The target is the transcription factor Pcc1 from Archaeoglobales.

Target sequence: MLFCDGEVRIKHNFAEIISRALKPDDTQWNETTFEGDEIILRVKTPKIGSMMNAFDDYFLNLKAAFSVLKSLER

Starting nanobody, numbered sequentially along the chain: QVQLVESGGGLVQAGGSLRLSCAASGSFTSILVMGWYRQAPGKQRELVAAIMSNGKTTYADSVKGRFTISRDNAKNTVYLQMNSLKPGDTAVYYCNLLARARRRLGDYWGQGTQVTVSS

Structure prediction before any mutation:
């Protein structure tokens, strides 16, 4: 079986707390981790549509977190 | 499903102290940030203090050294100890929570509590 295998790395000052908040929702299809100031999102799915859905869910949560946390940097 | 209850506001003379409390309840799986914002009449809402899940705190320059944020994780409650109060601290103070509920990060706000500092 062929898989779609994707990785997104996002540099952010709050990478650790964001990644730890998202990690409990990991499935067999995705993995949330961090290295230093990078959020690392890995998705491996059998279909491209499933990968798109997984990353869309990630980005929706990241948008909420980034908006709030940006106000704390100032 | 997530509720914030603020308390501790009121009228105090300049130089006095107040302690604000905000208890979070409801079905959430994690809290990333708890904090306090304030809004005076005719002004924009501004950050006062925040405490993150890793324990890091941040303060507005105007309150640093006078206000202290702390939390009780067992009670999901955040506190703001306000010392050496000035008339310029008069505002409605809002509790804010960045939390995860049902796979969604969201921010939640209390109704606000009035703090009035008389000269």
């Amino acid at each position: 079986m062929l898989f779609c295998d994707g990785e997104v790395r996002i540099k952010h000052n709050f990478a650790e707390i964001i990644s730890r908040a998202l990690k409990p929702d990991d499935t067999q299809w995705n993995e949330t981790t961090f290295e230093g100031d990078e959020i690392i999102l890995r998705v491996k799915t059998p279909k491209i549509g499933s990968m798109m859905n997984a990353f869309d869910d990630y980005f929706l949560n990241l948008k909420a977190a980034f908006s709030v946390l940006k106000s704390l940097e100032r | 499903q997530v509720q914030l209850v603020e308390s501790g506001g009121g009228l105090v003379q300049a130089g006095g102290s107040l302690r604000l409390s905000c208890a979070a309840s409801g079905s959430f799986t994690s809290i990333l940030v708890m904090g306090w914002y304030r809004q005076a009449p005719g002004k924009q809402r501004e950050l006062v203090a925040a405490i993150m899940s890793n324990g890091k705190t941040t303060y507005a320059d105007s309150v640093k050294g006078r206000f202290t944020i702390s939390r009780d994780n067992a009670k999901n409650t955040v506190y703001l100890q306000m010392n050496s109060l000035k008339p310029g601290d008069t505002a409605v103070y809002y509790c804010n929570l960045l939390a995860r509920a049902r796979r969604r990060l969201g921010d939640y706000w209390g109704q606000g509590t009035q703090v009035t500092v008389s000269s």

Every structure and binding outcome here is a computer prediction, with nothing measured in the lab.

## Positions 50 and 105

Does binding get better or worse with A50->Y + L105->S, in the nanobody's CDR2 and CDR3? Worse, the prediction says.

In the starting design, our baseline, A50 rests against target L72, while L105 touches target L22 and N61 and hydrogen-bonds to N61 through its backbone. The mutant cannot be placed reliably on Pcc1, so crowding by tyrosine and lost leucine packing are only possible explanations.

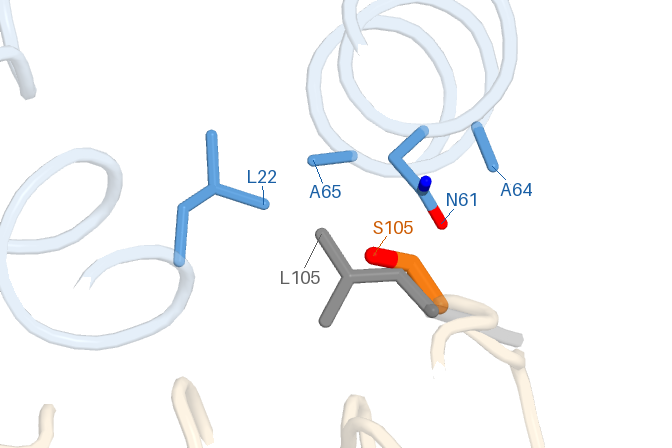
L105->S near target L22, N61, A64 and A65, with the old side chain gray, the new one orange and the target residues blue. In every panel, a dashed line is a polar contact in that particular model; the text goes by what most predictions agree on, which may be fewer bonds.

## Threonine in CDR1

Does S30->T gain or lose affinity? Neither, by prediction, so the baseline stays.

Serine only grazes target A21, and threonine, with its extra methyl group, settles against it. That small addition appears to count for little.

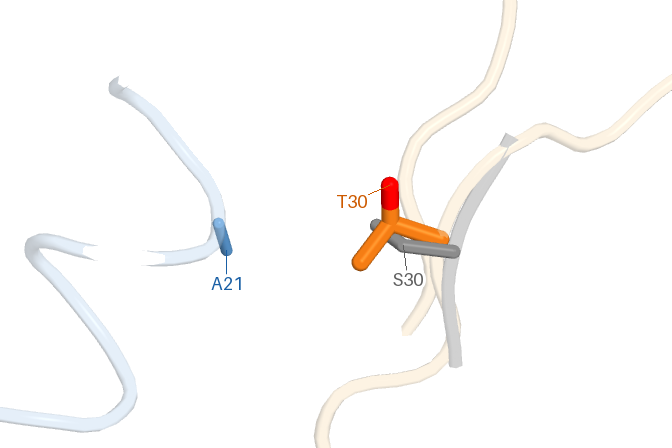
S30->T beside target A21.

## Positions 58 and 100

Suppose we introduce T58->K + R100->Y. Is binding predicted to drop? No, it rises, and this mutant becomes the baseline.

In CDR2, lysine lies against target L72, which threonine hardly reached, though it also nears the like charge of target R74. In CDR3, tyrosine keeps arginine's contacts with target L22 and D25, trading the D25 salt bridge for a hydrogen bond. Elsewhere, binder T29 meets target P24 and binder S30 hydrogen-bonds to the backbone of target A21. Either mutation could be responsible.

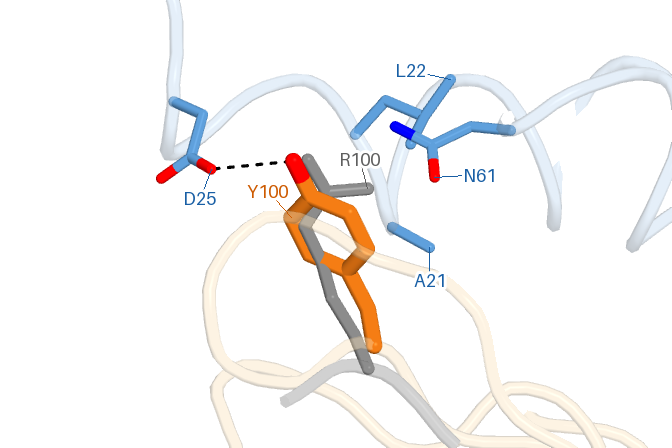
R100->Y among target A21, L22, D25 and N61.

## Charges at 30 and 100

What does S30->D + Y100->K do to the interaction? Nothing notable: predicted binding holds, and the baseline is unchanged.

Aspartate still touches target A21 but loses serine's hydrogen bond to its backbone. Lysine gives up tyrosine's packing, yet bonds to that same backbone and forms a salt bridge with target D25. The gains and losses may cancel.

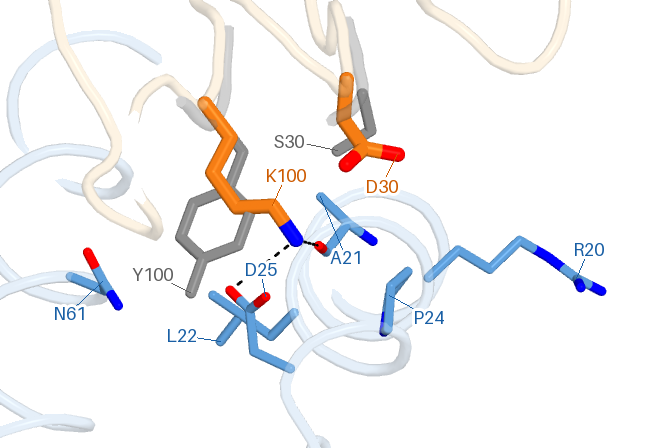
S30->D + Y100->K near target A21, L22, P24 and D25.

## Methionines at 54 and 104

Is binding enhanced by N54->M + R104->M? No, it is predicted to be greatly diminished.

In the baseline, N54 in CDR2 touches target I17, while R104 in CDR3 pairs with target D57 and leans on L60. Methionine cannot supply that salt bridge, which may matter, but the mutant's placement is too uncertain to show its contacts.

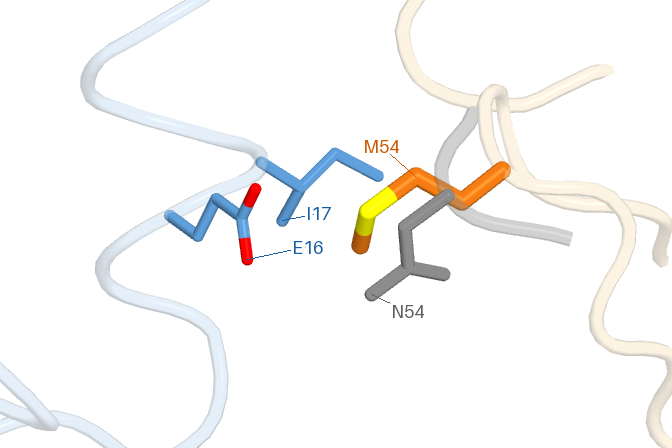
N54->M beside target E16 and I17.

## Positions 100 and 103

Is binding better or worse with Y100->H + R103->K, both in CDR3? Much worse, according to the model.

Histidine hydrogen-bonds to target D25 and the A21 backbone but lacks tyrosine's contact with L22. Lysine merely touches target D25, whereas R103 made salt bridges to D25 and D57 and a backbone hydrogen bond to N61. Losing that network is a plausible cost, though the two mutations' effects cannot be separated.

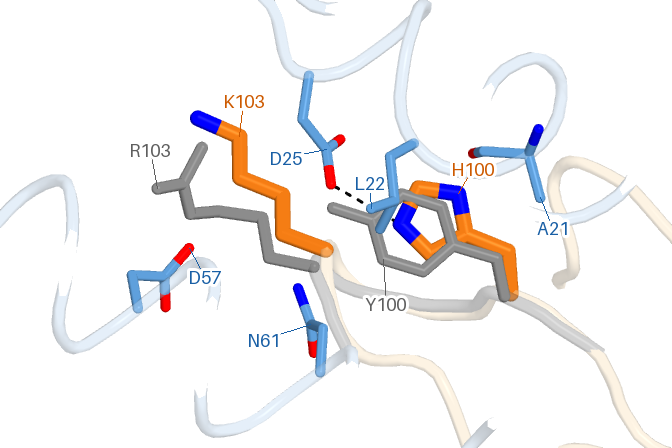
Y100->H + R103->K with target A21, L22, D25, D57 and N61.

## Asparagine in CDR1

Does S30->N gain or lose affinity against the baseline? It loses a great deal of predicted affinity.

Asparagine stays against target A21 without serine's hydrogen bond, and binder T29 leaves target P24. The mutant containing S30->D had the same losses and held level, perhaps helped by its lysine, so these contacts do not fully explain the drop.

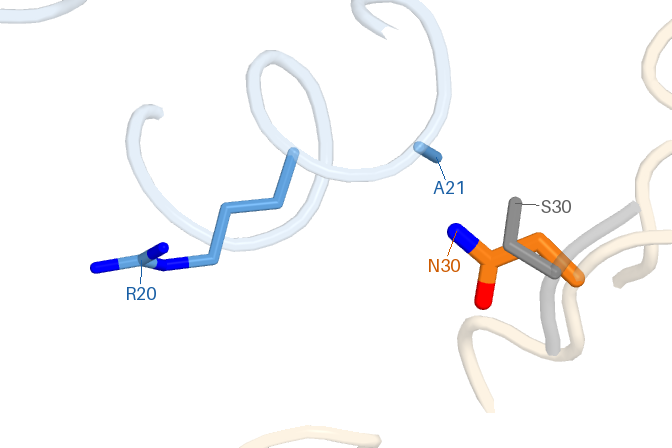
S30->N next to target R20 and A21.

## Positions 30 and 104

If we make S30->V + R104->Y, is binding predicted to drop? Yes, and steeply.

Valine touches target A21 but has no hydroxyl to bond with its backbone. Tyrosine keeps the contact with target L60 but loses the D57 salt bridge. Both mutations preserve packing while removing a polar interaction, and either could contribute.

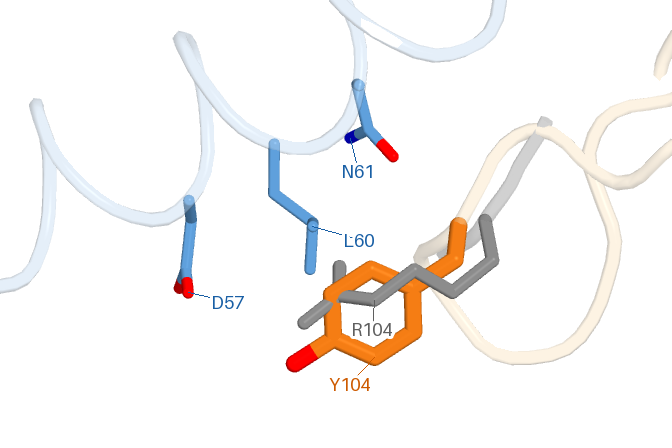
R104->Y near target D57, L60 and N61.

## Phenylalanine at 98

What does L98->F in CDR3 do to the interaction? It tightens it in the model, and the mutation joins the baseline.

Leucine contacts target V68 and L69, whereas phenylalanine lies across A64, A65 and V68 on the same helix. The small alanines probably leave room for a flat, nonpolar ring. Other contacts adjust too: binder M52 now reaches target L72, and binder L32 shifts to target I17.

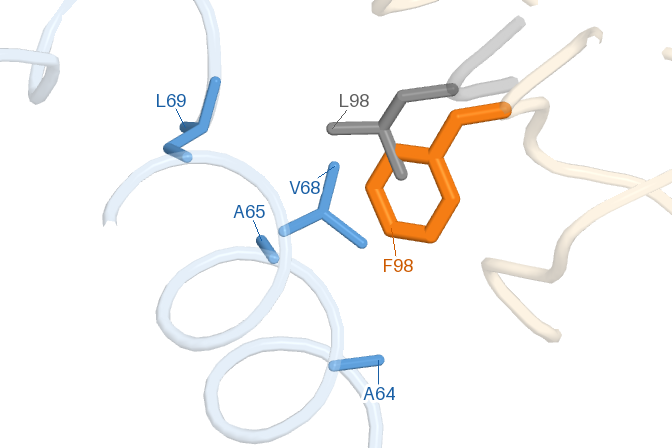
L98->F against target A64, A65, V68 and L69.

## Neighbors in CDR2

Does M52->F + S53->R enhance binding? No, computed binding falls sharply.

Phenylalanine keeps methionine's contacts with target F14, I17 and L72 and adds L69. Arginine presses against target I17 and R20, where serine only brushed I17. The added packing does not explain the loss, although placing two arginines together could be unfavorable.

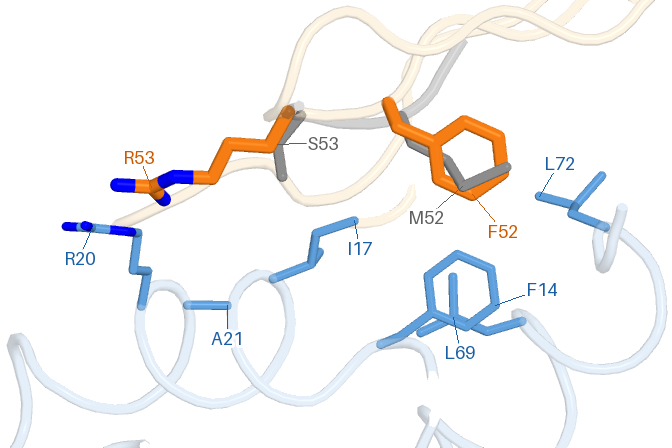
M52->F + S53->R among target F14, I17, R20, L69 and L72.

## Positions 98 and 107

Does binding get worse or better with F98->Y + D107->A in CDR3? Most likely neither, the model suggests, so the baseline stands.

Tyrosine keeps only target V68 among phenylalanine's partners, and alanine loses aspartate's faint contact with V68. Binder Y100 and R103 lose interactions with target D25, while binder L32 picks up target A65 and V68, possibly compensating.

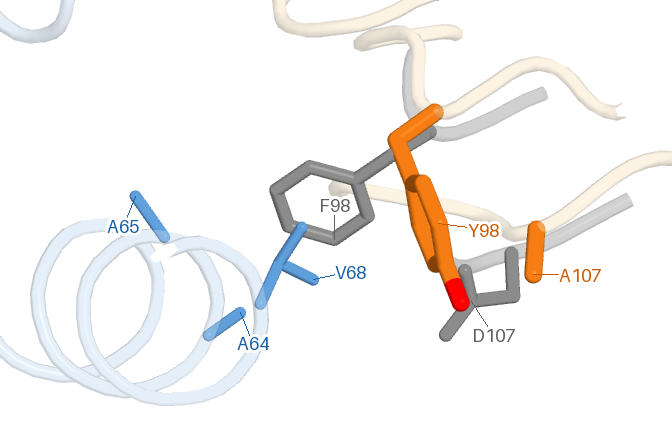
F98->Y + D107->A near target A64, A65 and V68.

## Positions 98 and 100

Is affinity gained or lost with F98->L + Y100->W? A large loss is predicted.

The baseline has F98 on target A64, A65 and V68, and Y100 on target L22 and D25. No dependable arrangement emerges for the mutant. Leucine undoes an earlier gain, and tryptophan may fit poorly where tyrosine hydrogen-bonded to D25.

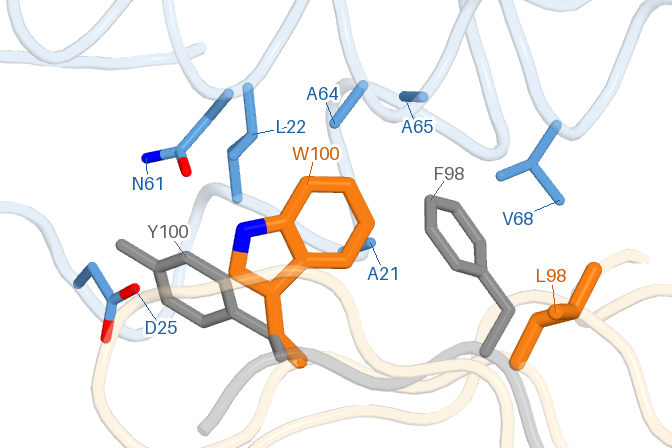
F98->L + Y100->W with target L22, D25, A64, A65 and V68.

## Valine at 104

Assume R104->V is made alone. Is binding expected to drop? Yes, it is.

Arginine forms a salt bridge with target D57, while the short, neutral valine only skims target N61. This single mutation suggests that reach and positive charge are useful here.

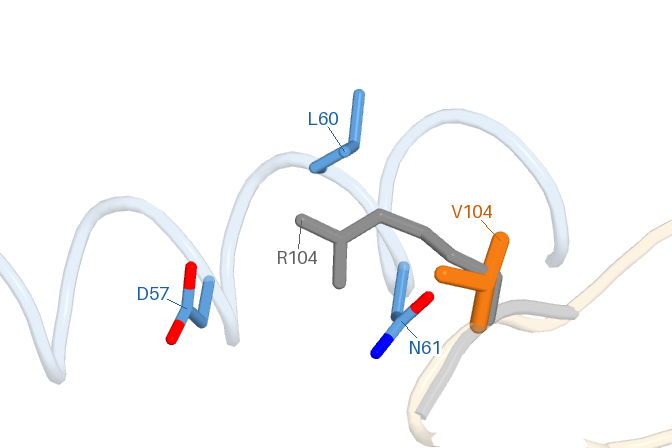
R104->V beside target D57, L60 and N61.

## Positions 58 and 98

How does K58->M + F98->W affect the interaction? It loosens the modelled interaction considerably.

Methionine touches target L72 and E73 but loses the hydrogen bond that lysine makes to the R74 backbone in this baseline. Tryptophan retains target V68 and loses A64 and A65. Binder Y100 and R103 also lose interactions with target D25. Similar losses were tolerated in the mutant containing F98->Y, so the larger ring or the missing lysine may make the difference.

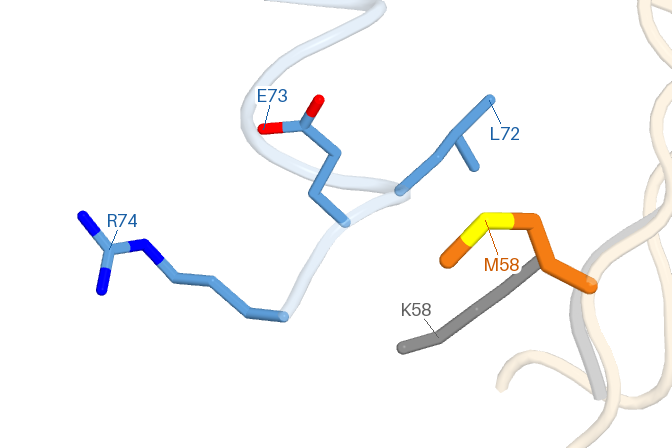
K58->M alongside target L72, E73 and R74.

## Asparagine at 103

Is binding enhanced by R103->N? No, it is predicted to weaken.

Arginine's salt bridges to target D25 and D57 and its backbone hydrogen bond to N61 all fade to glancing contacts. Asparagine, shorter and uncharged, seems unable to span these acidic residues.

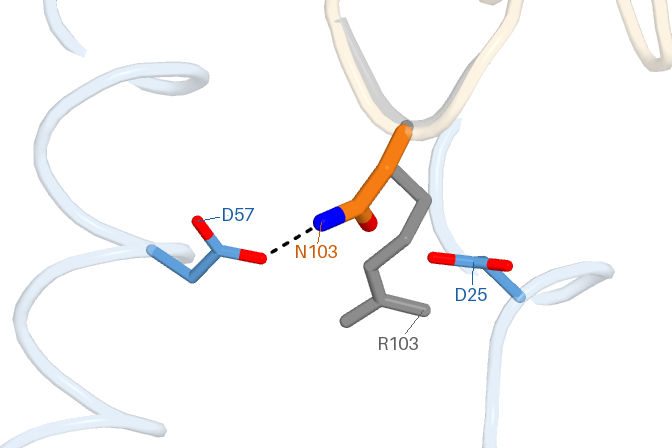
R103->N with target D25 and D57.

## Positions 52 and 100

Does binding get worse or better with M52->L + Y100->R? Better, by prediction, and both mutations are kept.

Leucine holds target F14 and I17 and exchanges L72 for L69. Arginine retains the packing against target L22 and D25, hydrogen-bonds to the L22 backbone and forms salt bridges with D25 and D57. Binder T29 also bonds to target D25, while binder R103 and R104 give up their bridges to target D25 and D57, respectively. Arginine's return may suit this altered interface, but leucine could equally account for the gain.

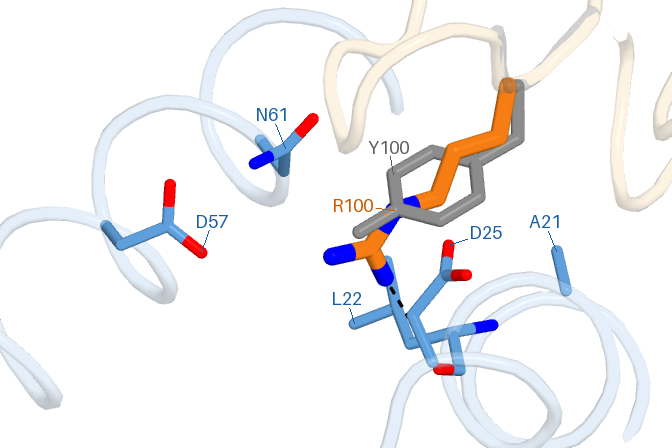
Y100->R among target A21, L22, D25, D57 and N61.

## What Pcc1 wants from a binder

That last mutant is the best design overall, with far better predicted binding than the start. It carries M52->L + T58->K + L98->F, and position 100 is back to its original arginine.

Final sequence: QVQLVESGGGLVQAGGSLRLSCAASGSFTSILVMGWYRQAPGKQRELVAAILSNGKTKYADSVKGRFTISRDNAKNTVYLQMNSLKPGDTAVYYCNLFARARRRLGDYWGQGTQVTVSS

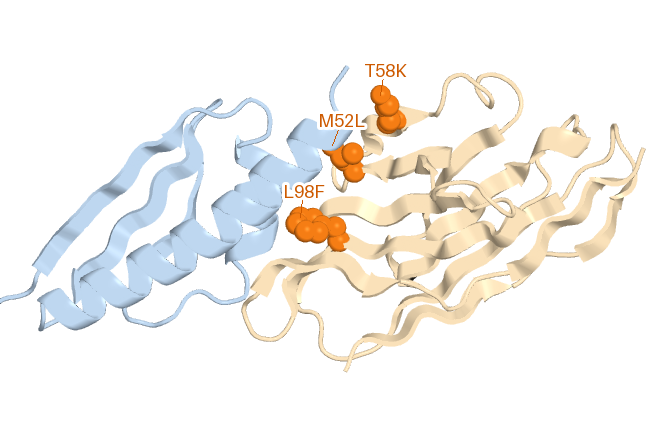
The whole final complex, with the target pale blue, the binder pale orange and the side chains that differ from the start as orange spheres.

The predictions favor nonpolar side chains of the right size against the target's helices. Binder F98, over target A64, A65 and V68, is the one improvement isolated by a single mutation. Binder L52 covers target F14, I17 and L69, while binder V33 and A50 meet target L72. Both L52 and K58 arrive with partner mutations, so their individual value is uncertain.

Around target D25 and D57, the predictions favor long, positive side chains, with arginines at binder positions 100, 103 and 104. Binder R103 and L105 hold target N61 through backbone hydrogen bonds, and the small, polar S30 in CDR1 bonds to the backbone of target A21.

The clearest things to avoid in the binder are asparagine at 30 and shorter, neutral residues at 103 or 104. Bulky rings at 50 or 52 and tryptophan at 98 or 100 also appear in mutants with weaker predicted binding, though always alongside a second mutation.